The chemical problem at this site was to satisfy greasy and charged surfaces side by side. The target, a translational machinery protein from Polyangium (possibly a single domain of it), presented a strand with backbone groups available for hydrogen bonding, next to helices that mixed aliphatic side chains with acids and bases. Burying nonpolar surface generally favors association, whereas burying a polar group is costly unless it finds a partner.

The target sequence: MNTRHAVVWLDHNEAHIFHLTPESYAGEVIKSPHAHTKLHRKAGPTASSGHAGEDQHYYHDVAEHLAGTEEILVVGPANAKIEFVRHLENHHHDLKSRVVAVETLDHPTDKEIAAHARTFFKREGTL

The starting binder, a nanobody: QVQLQESGGGLVQPGGSLRLSCAASGTLKSTSLLGWYRQAPGKERELVASILNDRDTEYAESVEGRFTISRDNVKNTLYLQMNSLKPEDTAMYYCRDQIRDSWGQGTQVTVSS

The predicted pose of the binder on its target:
């Protein structure tokens, strides 16, 4: 079975996507435009919810690079992974249905991300 | 298959507290993004809080600082502690496994003087 697997590790600044085969992986990095705009911080506590609107372009870009994937593992150190899954639910329903798990993974190397994902998908019997 | 059942709702005065529970018939996986949602009469269902494992949480602005989501993996149970309740918190509350798209049947919370 030629099931297409991917893992995405993301925080609010960047996403690392790896498309897996049994023998190898191909990786890519997507940068958040949010890091470019940090010079103009919003003031006060009422600005805290604005992160969802500022991050929609970033999460859309990440979702586009996962197109065609059959099973997706989403990982990351903090809340960007949760926000990304919510973005998929609201805007990319077809991809949302292909997310098979969400896991916490603090500051891994690219090799560690790929190895973690390979172990996960082999345990599920799909790689 | 996992079935979810909420409990702990009821009638409470403004400023009061309630603790909701969500029991699962199967094992709640640490890889599941679990959440509490609510739906007030005439309104759309909204996310209240999410938790991944027992560490990564997110809250709606309307409840941040007042509500706390948690889980007990030994008891296979998700919780929502609701403090400083307001009349606008009146709603049917649902637990959900957001990855498997499984919903409970709901428990009513009514905040009234």
């Amino acid at each position: 079975m030629n099931t297409r697997h991917a893992v995405v590790w993301l925080d609010h600044n960047e996403a690392h996507i790896f498309h897996l085969t049994p023998e190898s992986y191909a990786g890519e990095v997507i940068k958040s435009p949010h890091a470019h705009t940090k010079l103009h911080r919003k003031a006060g506590p009422t600005a805290s919810s604005g992160h969802a609107g500022e991050d929609q372009h970033y999460y859309h870009d990440v979702a586009e690079h996962l197109a065609g994937t059959e099973e997706i593992l989403v990982v990351g150190p903090a809340n960007a992974k949760i926000e990304f899954v919510r973005h998929l639910e609201n805007h990319h329903h077809d991809l949302k249905s292909r997310v098979v798990a969400v896991e916490t993974l603090d500051h891994p190397t690219d090799k560690e991300i790929a190895a973690h994902a390979r172990t996960f998908f082999k345990r599920e019997g799909t790689l | 298959q996992v079935q979810l059942q909420e409990s702990g709702g009821g009638l409470v005065q403004p400023g009061g507290s309630l603790r909701l529970s969500c029991a699962a018939s199967g094992t709640l996986k640490s890889t599941s993004l679990l959440g509490w949602y609510r739906q007030a009469p005439g309104k759309e269902r909204e996310l209240v809080a999410s938790i991944l494992n027992d560490r990564d949480t997110e809250y709606a602005e309307s409840v941040e600082g007042r509500f706390t989501i948690s889980r007990d993996n030994v008891k296979n149970t998700l919780y929502l502690q609701m403090n400083s309740l307001k009349p606008e918190d009146t709603a049917m509350y649902y637990c959900r496994d957001q990855i498997r798209d499984s919903w409970g049947q709901g428990t009513q919370v009514t905040v009234s003087s």

Residues are numbered sequentially along each chain, without an antibody numbering scheme. All structures and binding outcomes described here came from computation, and none was measured.

In the starting model, the binder's CDR1 lay against the target's strand around V102 and the helix bearing I82 and V85. CDR2 faced the target's K81, R86, T104 and D106, while CDR3 reached E89, K96 and V99. A script chose the mutations, applying them each time to the best design so far, called the incumbent.

## Design 1: S50Y, D56S and R96G

In terms of predicted binding, the combination of S50Y, D56S and R96G was a large step backward from the starting design. In the binder's CDR2, S50 had only grazed the target's I82, while D56 had formed a salt bridge with K81 and a hydrogen bond to T104. In CDR3, the binder's R96 had paired with the target's E89, although it also sat near the positive charge of K96.

The variant could not be placed on the target with confidence. Lost ion pairs or crowding by tyrosine might have been responsible, but the three mutations could not be judged separately. The starting design remained the incumbent.

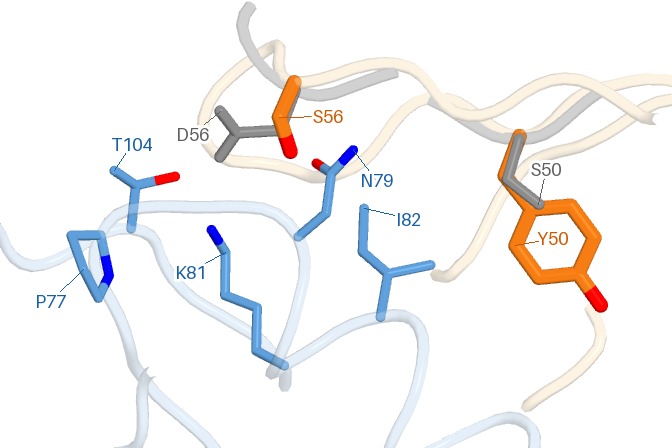
D56S and S50Y laid onto the earlier pose near target P77, N79, K81, I82 and T104, with old side chains gray, new ones orange and target residues blue. Here and below, any dashes link polar atoms that lie close in one sampled model; a bond that most other predictions lack is treated as absent in the text.

## Design 2: L52W

In silico, the L52W variant's affinity declined sharply relative to the incumbent. The binder's L52, in CDR2, had rested against the target's K81, V102 and E103, between helix and strand. Lysine and glutamate have hydrocarbon stems, so even these charged residues can offer leucine a packing surface. Tryptophan gave no reliable complex, perhaps because its broad, rigid ring could not reproduce that fit, and it was discarded.

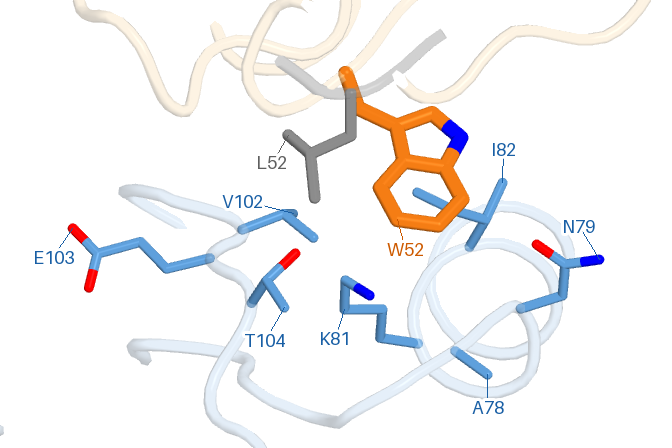
L52W beside target A78, N79, K81, I82, V102, E103 and T104.

## Design 3: I99W

Given I99W, the model expected greatly diminished binding. The binder's I99, in CDR3, had nestled against the target's V99, V100 and V102, an aliphatic side chain on an aliphatic patch. With tryptophan, no dependable binding geometry emerged. The likely lesson was that a hydrophobic patch also imposes limits of size and shape. Isoleucine stayed.

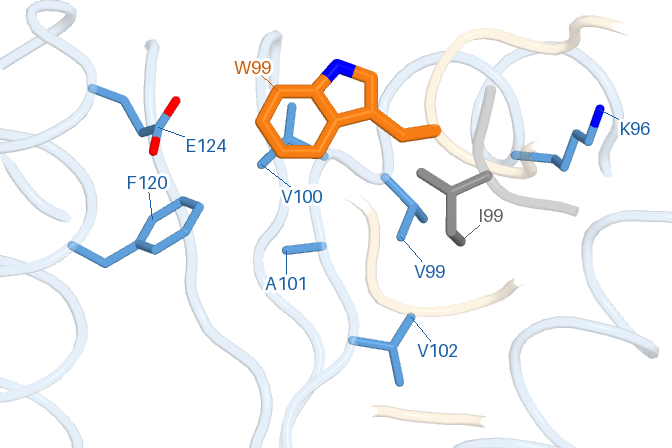
I99W with target K96, V99, V100, A101, V102, F120 and E124.

## Design 4: L33G

L33G modified the binder's CDR1, and predicted affinity fell steeply. Leucine had covered I82 and V85 on the target's helix, whereas the glycine variant found no convincing pose. Glycine has no side chain to bury and makes a backbone more flexible, and either effect could have contributed. The incumbent was unchanged.

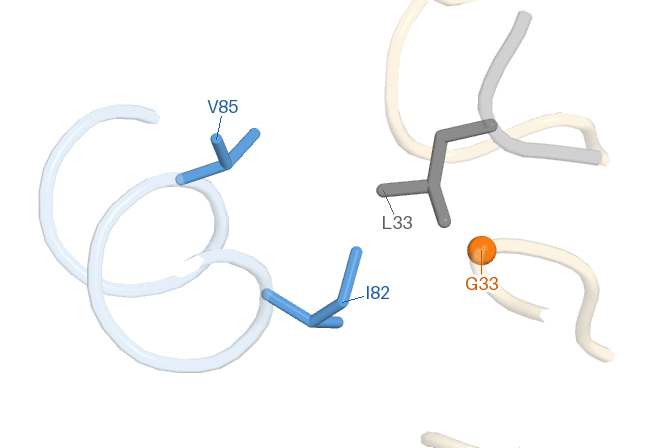
L33G opposite target I82 and V85.

## Design 5: T31Y, T57L and I99L

For modelled binding, T31Y, T57L and I99L together were an improvement over the incumbent. In the binder's CDR1, T31 had packed against the target's A101 and E103 and hydrogen-bonded to V102, backbone to backbone. Y31 preserved all of this, extended the packing to F120 and E124, and added a hydrogen bond to E124. Tyrosine suits such a mixed surface because its ring covers nonpolar atoms while its hydroxyl can donate to a carboxylate.

In CDR2, L57 kept the backbone hydrogen bond that threonine had made to the target's N79. In CDR3, L99 still touched the target's V99 and V102, but exchanged V100 for A101. The binder's D56 also gained packing against K81. Tyrosine offered the most visible explanation, although its contribution was not isolated. All three mutations were carried forward.

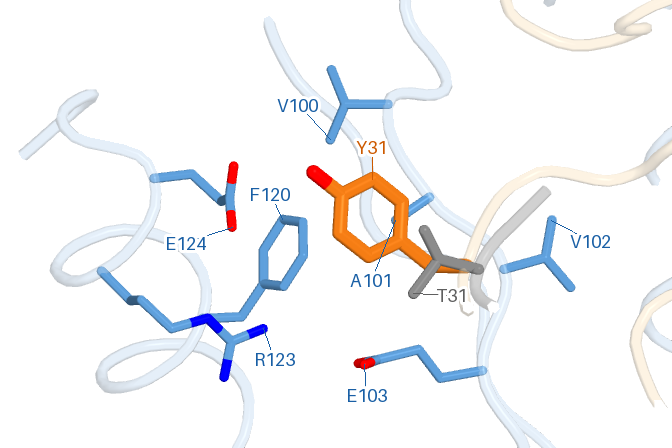
T31Y among target V100, A101, V102, E103, F120, R123 and E124.

## Design 6: L99Y

The computed affinity of the L99Y variant dropped far below that of the new incumbent. The binder's L99 had lain on the target's V99, A101 and V102, and its replacement left the complex without a trustworthy arrangement. Taken with I99W, this suggested that the patch accommodated aromatic rings poorly. Leucine was retained.

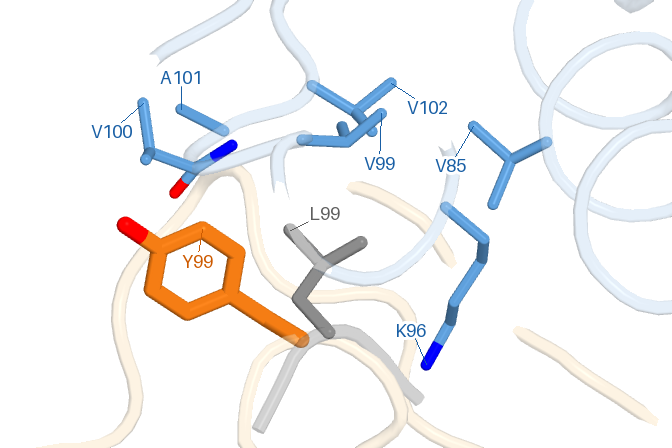
L99Y laid onto the earlier pose near target V85, K96, V99, V100, A101 and V102.

## Design 7: L52Q

With L52Q, the model anticipated much weaker binding. In the incumbent, the binder's L52 packed against the target's V102 and E103, but the glutamine variant could not be docked with any certainty. Glutamine is close to leucine in size, so bulk alone was an unlikely cause. Its amide may have lacked partners where leucine had supplied a nonpolar fit. The mutation was dropped.

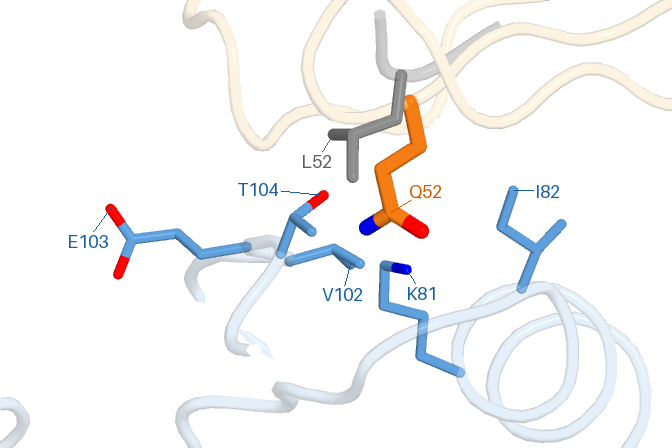
L52Q laid onto the earlier pose near target K81, I82, V102, E103 and T104.

## Design 8: L57H

The binder's CDR2 was altered through L57H, and its predicted affinity rose. Histidine made the same backbone hydrogen bond to the target's N79 as leucine and threonine before it. Because that bond used the binder's main chain, it could plausibly survive very different side chains. The contacts did not explain the gain. This design became the incumbent.

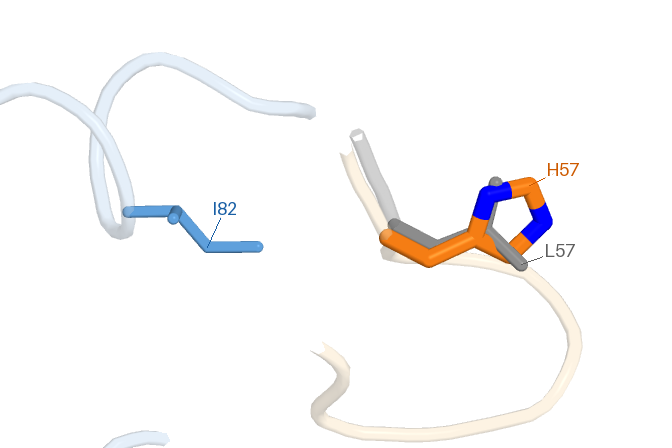
L57H near target I82.

## Design 9: L99Y with H57 in place

As regards predicted binding, L99Y on this background was a major setback relative to the incumbent. Leucine's packing on the target's V99, A101 and V102 again gave way to an uncertain pose. Histidine at binder position 57 therefore did not rescue the tyrosine, consistent with a local mismatch at position 99. L99 stayed.

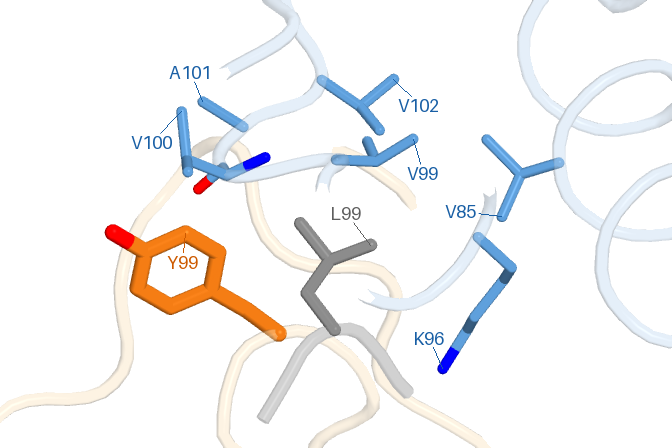
L99Y laid onto the preceding design's pose beside target V85, K96, V99, V100, A101 and V102.

## Design 10: L52I

In silico, affinity declined markedly with L52I. Where the binder's leucine had touched the target's V102 and E103, isoleucine touched K81, I82 and V102. Elsewhere, the binder's R55 lost its hydrogen bond to the backbone of the target's P77. New packing of D56 on the target's T104 and a new hydrogen bond from Q98 to E89 evidently did not compensate.

Isoleucine is an isomer of leucine that branches closer to the backbone, and this may have shifted how CDR2 was seated. Together with the tryptophan and glutamine results, it pointed to a need for leucine's particular shape as well as its nonpolar character. L52 was kept.

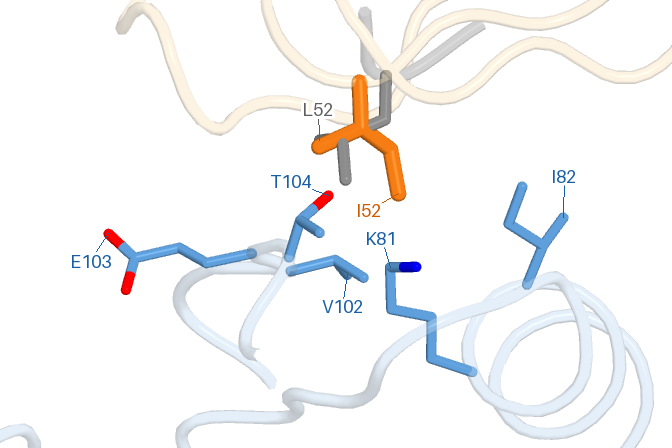
L52I beside target K81, I82, V102, E103 and T104.

## Design 11: D56E

Given D56E, binding was expected to be far weaker. The binder's glutamate preserved the salt bridge to the target's K81 and the hydrogen bond to T104, while its packing moved from K81 to T104. However, other binder residues let go: L33 of V85, L52 of E103, and R55 of the P77 backbone. The binder's Q98 gained a hydrogen bond to the target's E89.

A reasonable inference was that the extra methylene let the acid keep its partners only by displacing its neighbors. Conserving charge was not enough, and aspartate remained.

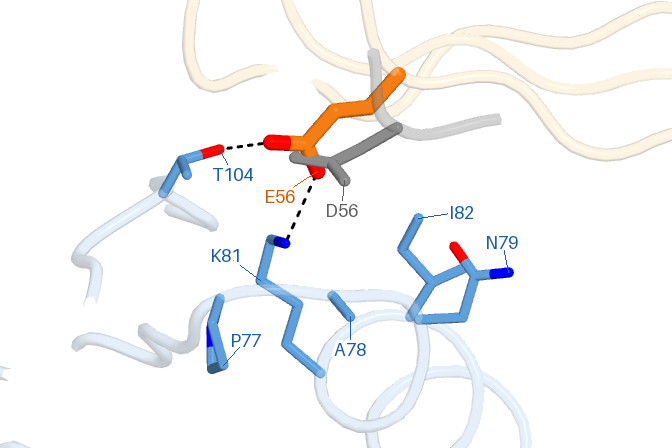
D56E with target P77, A78, N79, K81, I82 and T104.

## Design 12: E58D

E58D shortened an acid in the binder's CDR2, and computed affinity held about steady. Glutamate had packed on the target's I82 and formed a salt bridge with R86. Aspartate kept the bridge but gave up the packing, which apparently contributed little. Chain length seemed to matter less here than at position 56, and the incumbent stood.

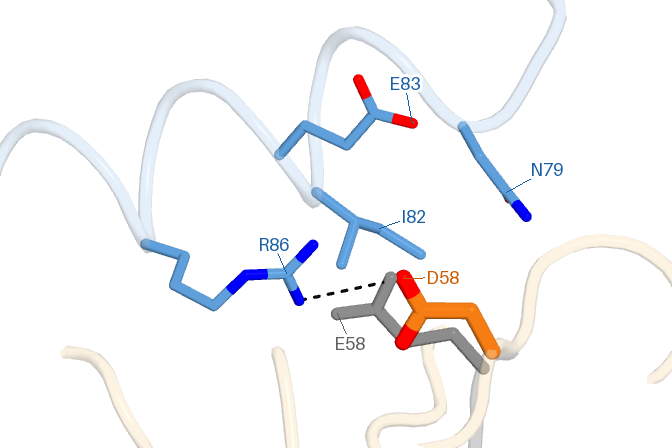
E58D near target N79, I82, E83 and R86.

## Design 13: E58Q

In terms of predicted binding, E58Q was neither a clear gain nor a clear loss. The binder's glutamine lost both the I82 packing and the R86 salt bridge, and instead hydrogen-bonded to the target's E83. With an acid and a base both nearby, a neutral amide may simply have traded one polar interaction for another of similar worth. E58 was retained.

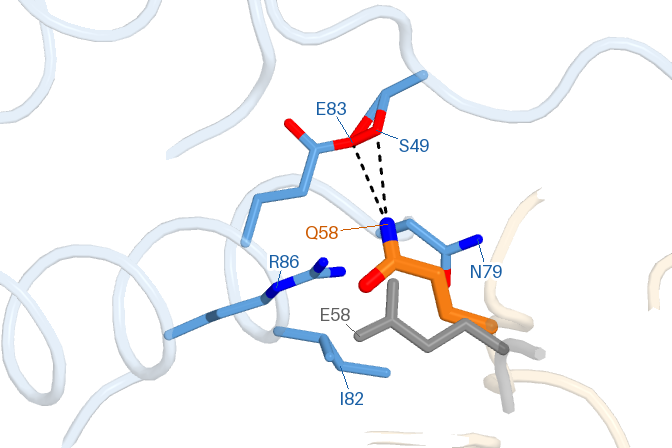
E58Q with target S49, N79, I82, E83 and R86.

## Design 14: L99I

The modelled affinity of the L99I variant was on par with the incumbent's. Restoring the binder's original isoleucine kept contact with the target's V99 and V102 and swapped A101 back for V100. This patch thus seemed to accept either isomer, unlike the site around binder position 52. The tie also suggested that I99L had contributed little to design 5. Leucine stayed in place.

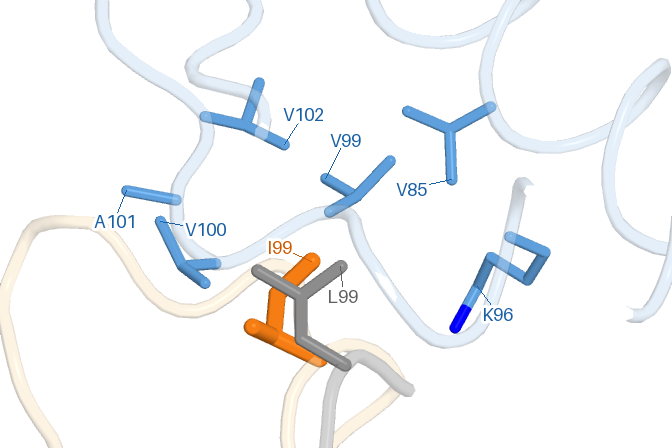
L99I beside target V85, K96, V99, V100, A101 and V102.

## Design 15: L33S, L52F and L99G

Given L33S, L52F and L99G together, the model expected severely diminished binding. The binder's L33 had covered the target's I82 and V85, L52 had met V102 and E103, and L99 had met V99, A101 and V102. No credible pose remained once all three were replaced. This agreed with the earlier sensitivity of these positions, although no single mutation could be blamed. None was carried forward.

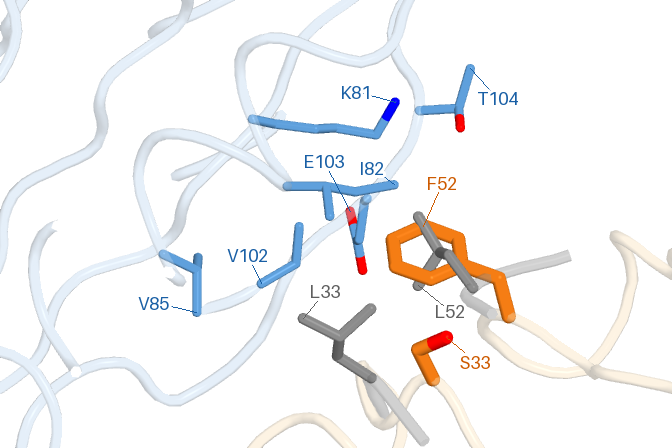
L52F and L33S near target K81, I82, V85, V102, E103 and T104.

## Design 16: Q98I

Q98I changed the binder's CDR3, and predicted affinity for the target rose. Both glutamine and isoleucine hydrogen-bonded through their backbone to the target's K96, so the contacts left the improvement unexplained. A branched side chain can restrict a loop's conformations, but such an effect here was only conjecture. The mutation was kept.

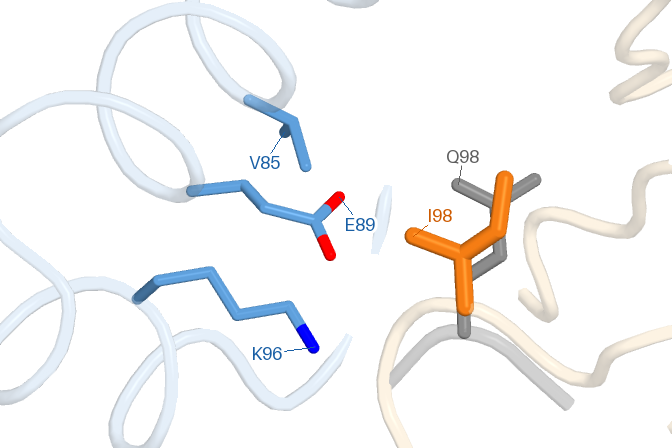
Q98I near target V85, E89 and K96.

## What the predictions favored

Design 16 was the best overall, differing from the start by T31Y, T57H, Q98I and I99L. Its interface was modelled with confidence, and its predicted binding was far better than that of the starting nanobody.

The final sequence: QVQLQESGGGLVQPGGSLRLSCAASGTLKSYSLLGWYRQAPGKERELVASILNDRDHEYAESVEGRFTISRDNVKNTLYLQMNSLKPEDTAMYYCRDILRDSWGQGTQVTVSS

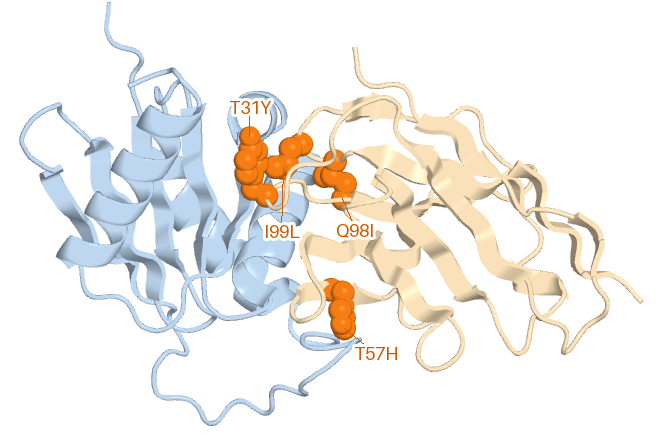
The whole final complex, with the target pale blue, the binder pale orange and the side chains that differ from the start as orange spheres.

The predictions favored a binder with well-fitted aliphatic side chains: L33 over the target's I82 and V85, leucine specifically at 52 against V102 and E103, and leucine or isoleucine at 99 beside V99 and V102. The binder's Y31, introduced alongside other mutations, kept the backbone pairing with V102 while reaching F120 and E124.

Among the binder's polar residues, the short acid D56 was preferred over glutamate for engaging the target's K81 and T104. The binder's N53 (to T104), R55 (to P77 and D106) and R96 (to E89) were also part of the final interface, though none was tested alone. Position 58 tolerated glutamate, aspartate or glutamine. Histidine at 57 and isoleucine at 98 were favored for reasons their backbone contacts did not reveal.

The changes to avoid, according to the predictions, were removing the side chain at binder position 33, replacing leucine at 52 with something bulkier, polar or differently branched, lengthening the acid at 56, and placing a large aromatic ring at 99.